# Mutating a minibinder against an HxlR family transcriptional regulator

The binder covers a mixed surface of helices and loops on its target, a bacterial HxlR family transcriptional regulator. Part of this surface is hydrophobic, built from prolines, aromatic rings and a methionine, and part is polar, with several glutamates.

Target sequence: MKREENKSDCPINFTVEIFGDTWSLLIIRDMIALGKKTFSEFLELEERIGPSVLTDRLAHLEAKGVITKKQSETDKRKFIYSITEKGLDLIPIVYEMALWGSKHSPNPVAPDAWFKAMKHDKEQVLRLYREAVASGSSFMNGPNSVVKKLNL

Starting minibinder, 90 residues: SDFVERLRRAAEQPTDPQAAFLLDWAQFEYQRARRRYGPGDRAARRRALRRFLKNADIGPGDEELVDELADELVDLVDELAEAEEAEDDQ

Structure prediction before any mutation:
Amino acid sequence: MKREENKSDCPINFTVEIFGDTWSLLIIRDMIALGKKTFSEFLELEERIGPSVLTDRLAHLEAKGVITKKQSETDKRKFIYSITEKGLDLIPIVYEMALWGSKHSPNPVAPDAWFKAMKHDKEQVLRLYREAVASGSSFMNGPNSVVKKLNL
Amino acid sequence: SDFVERLRRAAEQPTDPQAAFLLDWAQFEYQRARRRYGPGDRAARRRALRRFLKNADIGPGDEELVDELADELVDLVDELAEAEEAEDDQ
Repeated sequence: MKREENKSDCPINFTVEIFGDTWSLLIIRDMIALGKKTFSEFLELEERIGPSVLTDRLAHLEAKGVITKKQSETDKRKFIYSITEKGLDLIPIVYEMALWGSKHSPNPVAPDAWFKAMKHDKEQVLRLYREAVASGSSFMNGPNSVVKKLNL
Repeated sequence: SDFVERLRRAAEQPTDPQAAFLLDWAQFEYQRARRRYGPGDRAARRRALRRFLKNADIGPGDEELVDELADELVDLVDELAEAEEAEDDQ
């Protein structure tokens, strides 16, 4: 099957053509939540992605303008991946996916404190996520992390 | 360590909201490992809390020192879990 054209002009199908596999959104999750930036860090996904699949998914996300890569300043053989403005627009979508998964999952999927914080002021939380990730931080780590700025 | 003592203090008094949040997250990961691998598998709980420390960018870069910090954190969360069980029996 050729990949030159999407299956349809439906905007939902446009999204599915980018994120409809089982790995792309997990990579984005780890960038947003954990600040992962390197190939070796992405290999540490809890779901245990294989190296060839990871290579393909990172290339796909780059080709679709969701992420960029740049050569590392400290190790010229290593690339640093960053989320684009197009990619940052996924934050509210990933947020809603987490809520949907938590409602329908048979097991607890996140700590109670996370849900309490997320539901207290959704608009503030989404803003904090965007500001953190845009500045090179994430939910969990970095000087601008969401955790450091949560109003509990 | 300073980090684990900060979490211990947060368990006693609600004066450090960030530490309380991190403690709640550590307790969640501990319980998730316990449910998945059983209450007798301390190594699984240690691995879960080690991952938590790395994900939160907490602790030294030295792998052995991170292991020691993870052990200390497991001991704290074990202690807190036992204290909760004692209260529930009242």

All structures and binding changes here are computed from modelled interfaces, and none is measured.

At the start, binder helix 2 lays Phe21, Trp25 and Phe28 across a patch that includes target Pro111, Trp114 and Phe139, while helix 3 reaches target Leu34, Met140 and Asn141. Each trial mutates the parent, meaning the best design so far.

## Trial 1: Pro17Gly, Arg32Asn, Asn55Ile

Given Pro17Gly, Arg32Asn and Asn55Ile, the variant is expected to fall short of the parent in binding the target. In the parent, Pro17 grazes target Leu152, Arg32 forms a salt bridge with target Glu46, and Asn55 rests on target Leu34 while its backbone hydrogen-bonds to Asn141. The variant has no reliable pose. Losing the charge pair may contribute, but the mutations cannot be separated.

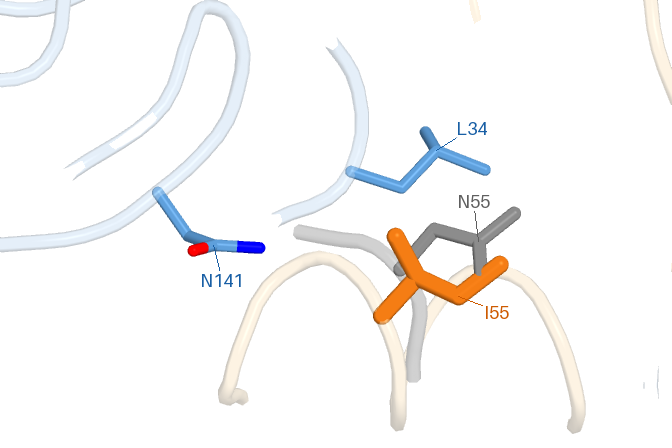
Asn55Ile is shown with the old side chain in gray, the new one in orange, and target Leu34 and Asn141 in blue. Only one of the repeated predictions is pictured each time, with dashes for its possible hydrogen bonds; the text goes by what most predictions agree on, which may be fewer bonds.

## Trial 2: Phe21Tyr, Arg35Trp, Asn55Ser

It seems that Phe21Tyr, Arg35Trp and Asn55Ser together are strongly unfavorable to predicted binding. Binder Phe21 sits among target Ala113, Trp114, Phe139, Val147, Leu150 and Leu152, a nonpolar pocket where a hydroxyl could be costly to bury. Binder Arg35 only brushes target Pro108, while shortening Asn55 may loosen its fit against target Leu34. Without a dependable pose, these remain inferences.

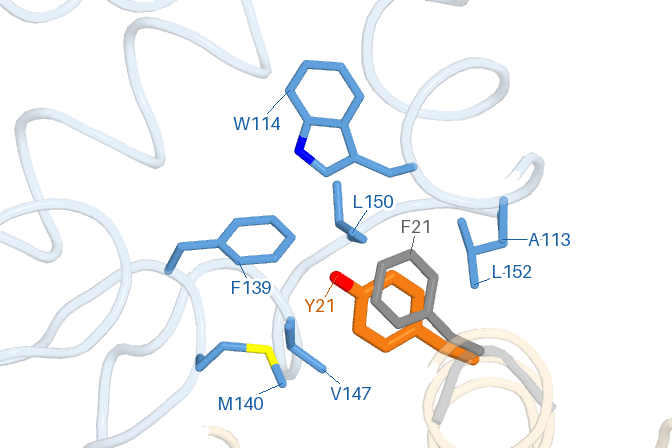
Phe21Tyr is laid onto the parent's pose among target Ala113, Trp114, Phe139 and Val147.

## Trial 3: Trp25Tyr, Phe28Leu, Lys54Tyr

When Trp25Tyr, Phe28Leu and Lys54Tyr are applied, modelled binding weakens. Binder Trp25 covers target Pro111, Trp114, Phe139 and Met140, and Phe28 lies along the target loop from Pro108 to Pro111. Binder Lys54 hardly reaches target Glu44. Shrinking both aromatics plausibly buries less hydrophobic surface, although the variant cannot be placed with confidence.

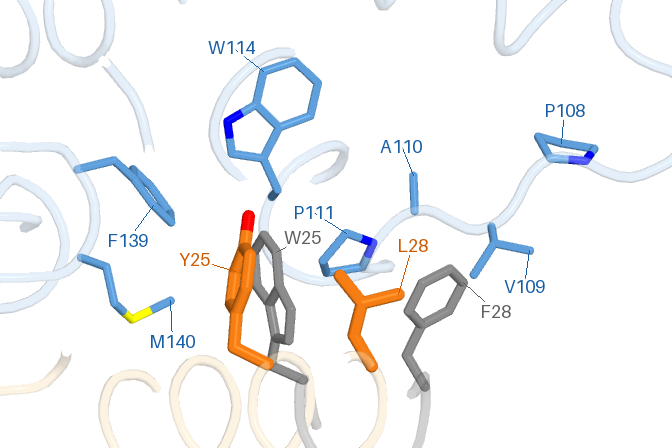
Trp25Tyr and Phe28Leu appear with target Pro108 to Pro111, Trp114, Phe139 and Met140.

## Trial 4: Asp57Asn

Given Asp57Asn, the variant is expected to bind less well than the parent. Asp57, in a binder loop, only skims target Asn141, and the amide removes its charge while keeping its size. No trustworthy pose emerges, and so faint a contact does not explain the loss. The starting design remains the parent.

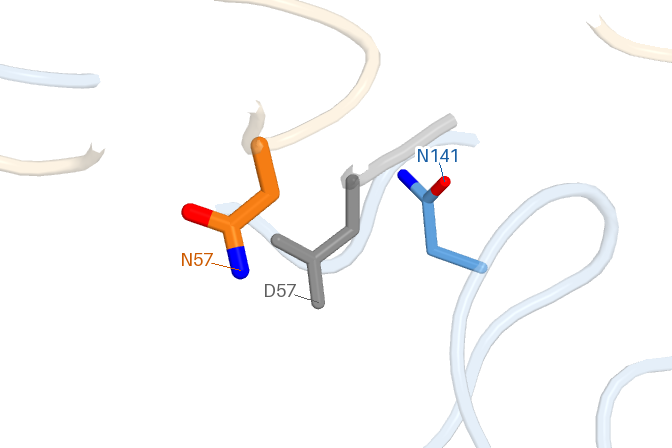
Asp57Asn is shown beside target Asn141.

## Trial 5: Pro17Gly, Asp24Ala, Glu29Lys

Placed in the parent, Pro17Gly, Asp24Ala and Glu29Lys seem favorable to predicted binding. All lie in helix 2. Where Glu29 has no steady partner, Lys29 forms a salt bridge with target Glu46. Ala24 gives up aspartate's hydrogen bond to the backbone of target Ala113 and settles against Pro111, while Gly17 lightly touches target Asn151 and Leu152. Binder Phe21 trades target Leu152 for Met140, and binder Trp25 trades target Phe139 for Ala110.

Reversing a charge near an acidic surface is a reasonable explanation, though no mutation is isolated. All three are carried forward.

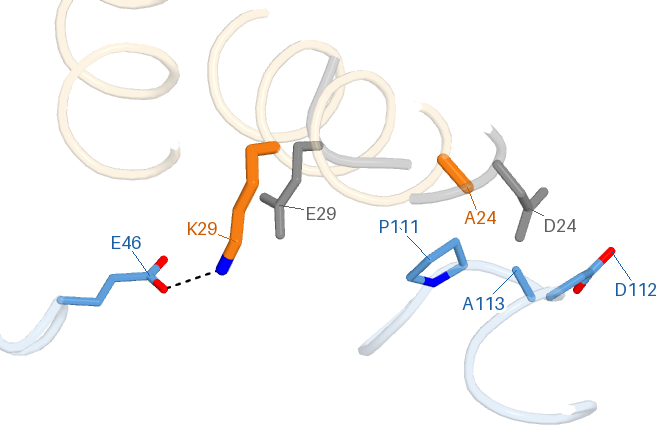
Asp24Ala and Glu29Lys appear with target Glu46, Pro111, Asp112 and Ala113.

## Trial 6: Ala24Trp, Lys54His, Asp57Gln

When Ala24Trp, Lys54His and Asp57Gln are applied, computed binding stays about the same. Trp24 spreads over target Ala110 and Pro111, while His54 loses lysine's salt bridge to target Glu44. Gln57 leaves target Asn141 for Leu34 and Lys36, and hydrogen-bonds to Glu41. The pose shifts, and gains and losses may cancel. The parent is kept.

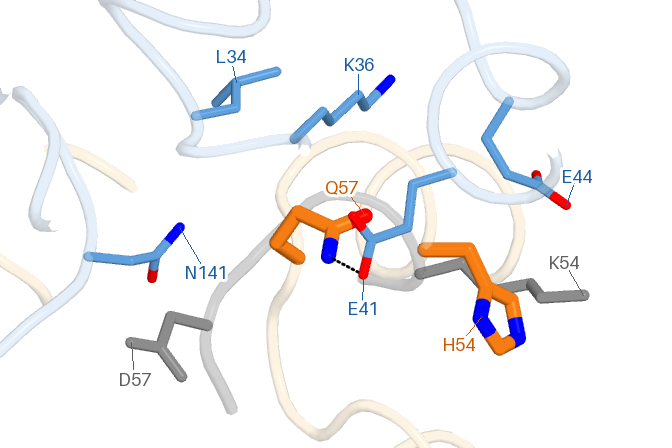
Asp57Gln and Lys54His are shown with target Leu34, Lys36, Glu41, Glu44 and Asn141, with the parent laid onto the new pose.

## Trial 7: Ala24Thr, Gly59Ala, Glu87Asp

Given Ala24Thr, Gly59Ala and Glu87Asp, the variant is expected to trail the parent in binding. Thr24 still meets target Pro111, and binder positions 59 (loop) and 87 (helix 4) make no lasting contact before or after. Binder Trp25 loses target Met140 and binder Asn55 loses its hydrogen bond to target Asn141, although Leu22 of the binder picks up Met140. Since tryptophan fits at position 24, size is an unlikely cause. Threonine's poor helix propensity or a stiffer loop could be responsible.

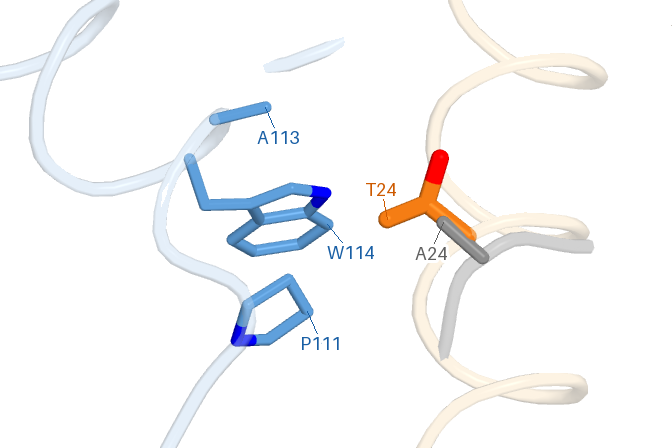
Ala24Thr appears with target Pro111, Ala113 and Trp114.

## Trial 8: Phe28Ser

It seems that Phe28Ser alone is highly unfavorable to modelled binding. The parent's ring covers target Pro108, Val109, Ala110 and Pro111, and the variant has no credible pose. A small polar side chain probably leaves this nonpolar loop uncovered.

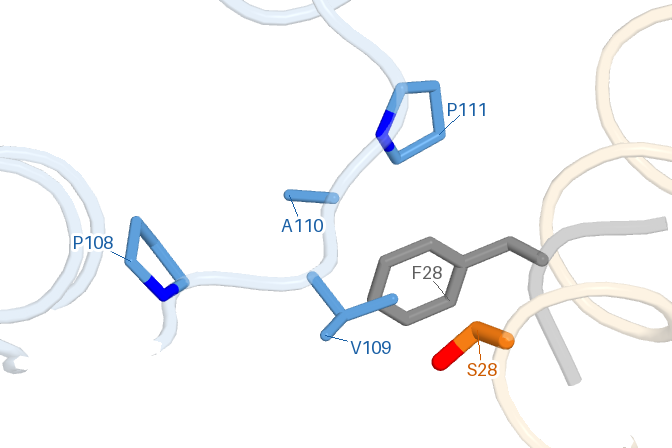
Phe28Ser is shown with target Pro108, Val109, Ala110 and Pro111.

## Trial 9: Phe21Glu, Phe28Ile, Arg51Glu

When Phe21Glu, Phe28Ile and Arg51Glu are applied, binding is predicted to weaken sharply. Arg51Glu, in helix 3, could relieve repulsion from target Arg48. However, Glu21 would put a charge in the hydrophobic pocket around target Trp114, and Ile28 offers no flat ring to the target's proline loop. Either might outweigh that relief, but the variant's pose is uncertain.

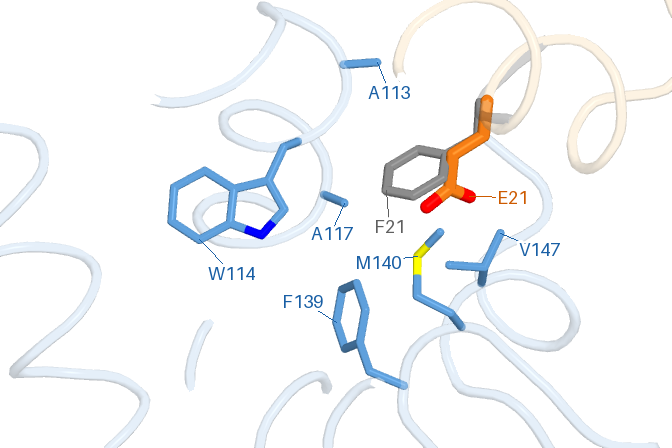
Phe21Glu is laid onto the parent's pose among target Ala113, Trp114, Ala117, Phe139, Met140 and Val147.

## Trial 10: Phe28Tyr

Given Phe28Tyr, the variant is expected to fall below the parent in binding. Tyr28 stays against target Val109, Ala110 and Pro111, but replaces packing against Pro108 with a hydrogen bond to its backbone. Binder Ala24 also loses target Pro111. The new bond apparently fails to repay the lost packing and the cost of stripping water from the hydroxyl.

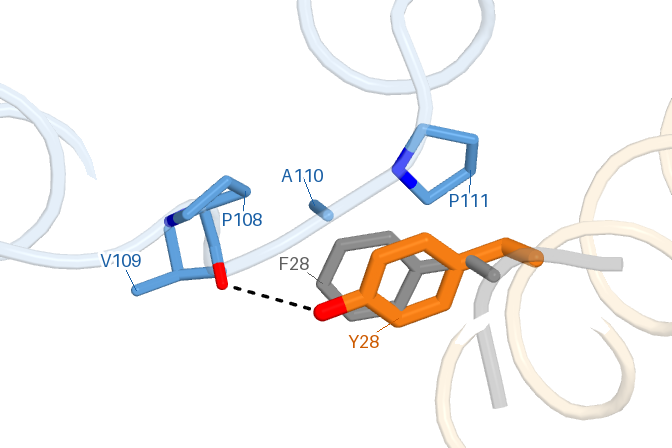
Phe28Tyr appears with target Pro108 to Pro111.

## Trial 11: Gly17Ile

In the parent, Gly17Ile appears very unfavorable to predicted binding. Gly17 lies just within reach of target Asn151 and Leu152, and the variant cannot be reliably positioned. The starting design accommodates a compact proline here, so isoleucine's branched bulk may be what crowds the end of the target chain.

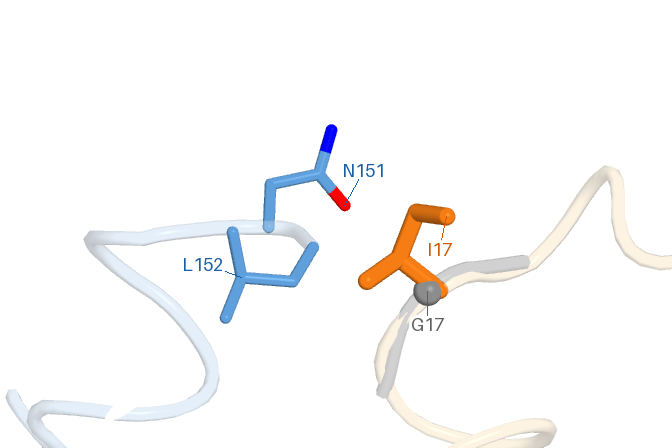
Gly17Ile is laid onto the parent's pose beside target Asn151 and Leu152.

## Trial 12: Asp57Asn

When Asp57Asn is applied to the current parent, modelled binding strengthens. Whereas Asp57 rests against target Asn141, Asn57 hydrogen-bonds to the backbone of target Leu34 and Gly35 and nestles against Leu34 and Lys36. Unlike a carboxylate, its amide can donate hydrogen bonds, which may suit this site. Binder Gln18 and Leu22 engage target Met140 as Trp25 releases it, and binder Arg32 and Lys54 lose their salt bridges.

The same mutation fares worse in trial 4, so its effect evidently depends on the helix 2 changes made since. It is carried forward.

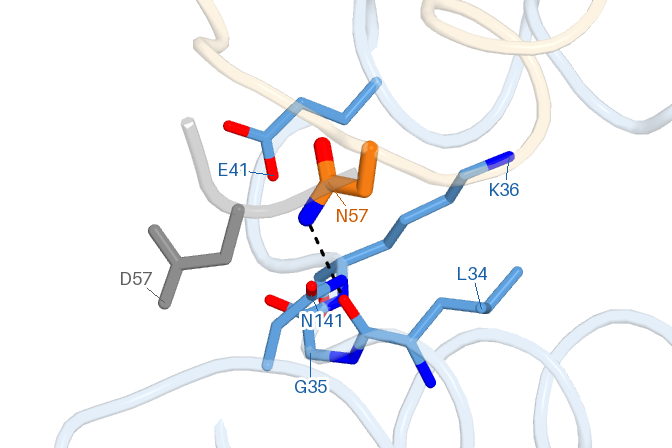
Asp57Asn is shown with target Leu34, Gly35, Lys36, Glu41 and Asn141, with the parent laid onto the new pose.

## Trial 13: Glu84Gln

Given Glu84Gln, the variant is expected to roughly equal the parent in binding. Neither side chain at this helix 4 position holds a contact with the target, which probably explains why its charge matters little. The parent stands.

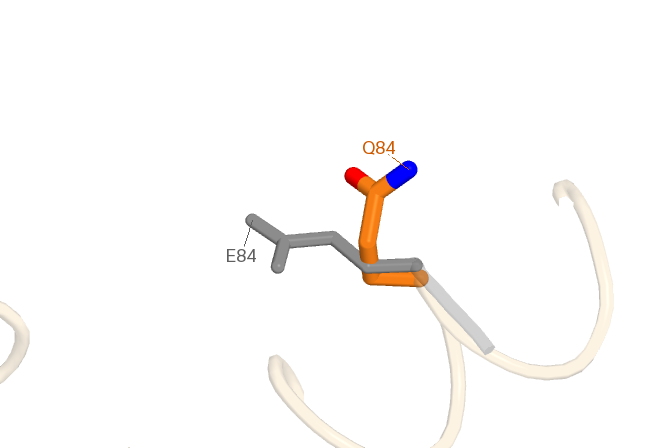
Glu84Gln is shown with no target residue close enough to draw.

## Trial 14: Ile58Val

It seems that Ile58Val is largely inconsequential for predicted binding. In the binder loop, Ile58 grazes target Met140 and Asn141, and the shorter valine reaches only Asn141. Binder Gln18 gains hydrogen bonds to target Gly142 and Ser145, while target Glu44 regains its salt bridge with binder Lys54 but loses a hydrogen bond from Asn55. These exchanges may balance, and the mutation is not kept.

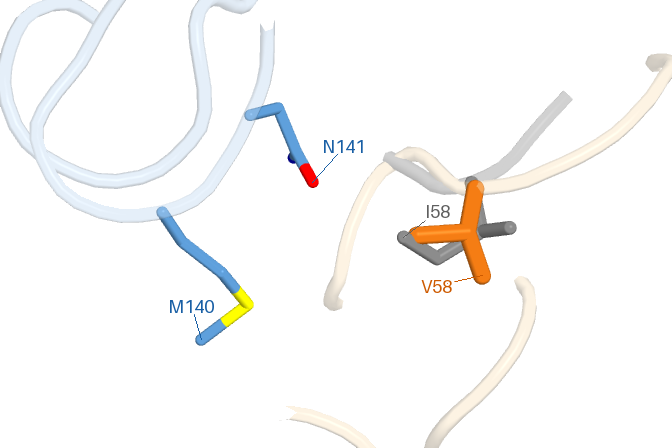
Ile58Val appears with target Met140 and Asn141.

## Trial 15: Phe52Trp, Ile58Val, Leu65Glu

When Phe52Trp, Ile58Val and Leu65Glu are applied, binding is predicted to strengthen. Binder positions 52 (helix 3) and 65 (helix 4) have no steady target contact in either parent or variant, and Val58 remains marginal. Elsewhere, binder Gln18 hydrogen-bonds to target Ser145, Arg51 bonds to the backbone of target Glu46, and Lys54 pairs with target Glu44. Because Ile58Val alone changes little, the other mutations probably contribute, perhaps by adjusting how the helices sit together. All three are kept.

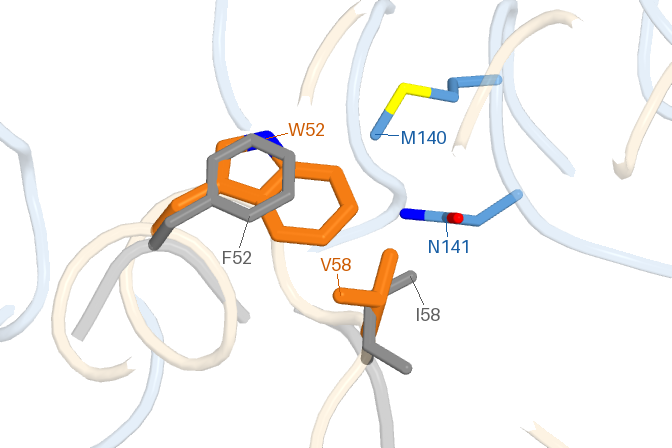
Ile58Val and Phe52Trp appear with target Met140 and Asn141.

## What the target wants from a binder

The best design, from trial 15, carries Pro17Gly, Asp24Ala, Glu29Lys, Phe52Trp, Asp57Asn, Ile58Val and Leu65Glu. It has a confidently modelled interface and is predicted to bind far better than the start.

Final sequence: SDFVERLRRAAEQPTDGQAAFLLAWAQFKYQRARRRYGPGDRAARRRALRRWLKNANVGPGDEEEVDELADELVDLVDELAEAEEAEDDQ

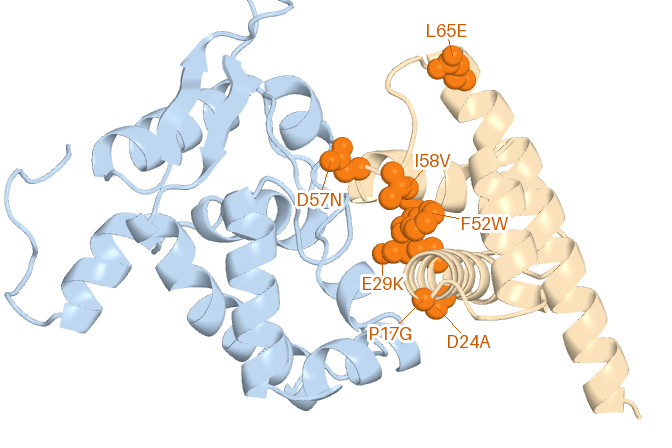
The final complex shows the target in pale blue and the binder in pale orange, with side chains that differ from the start as orange spheres.

The predictions favor an aromatic face on binder helix 2: Phe21 in the pocket around target Trp114 and Phe139, Trp25 over target Pro111, and Phe28 along the target's proline loop. Evidence is most direct at binder position 28, where even tyrosine falls short. Glycine suits position 17, and alanine serves at 24.

Around this core, the predictions favor polar partners: binder Lys29 and Lys54 facing target Glu46 and Glu44, Gln18 bonding to target Met140 and Ser145, and, with the revised helix 2, Asn57 meeting the backbone of target Leu34. They disfavor branched bulk at binder position 17, a small polar residue at 28 and, less certainly, polar groups at 21 or a smaller ring at 25.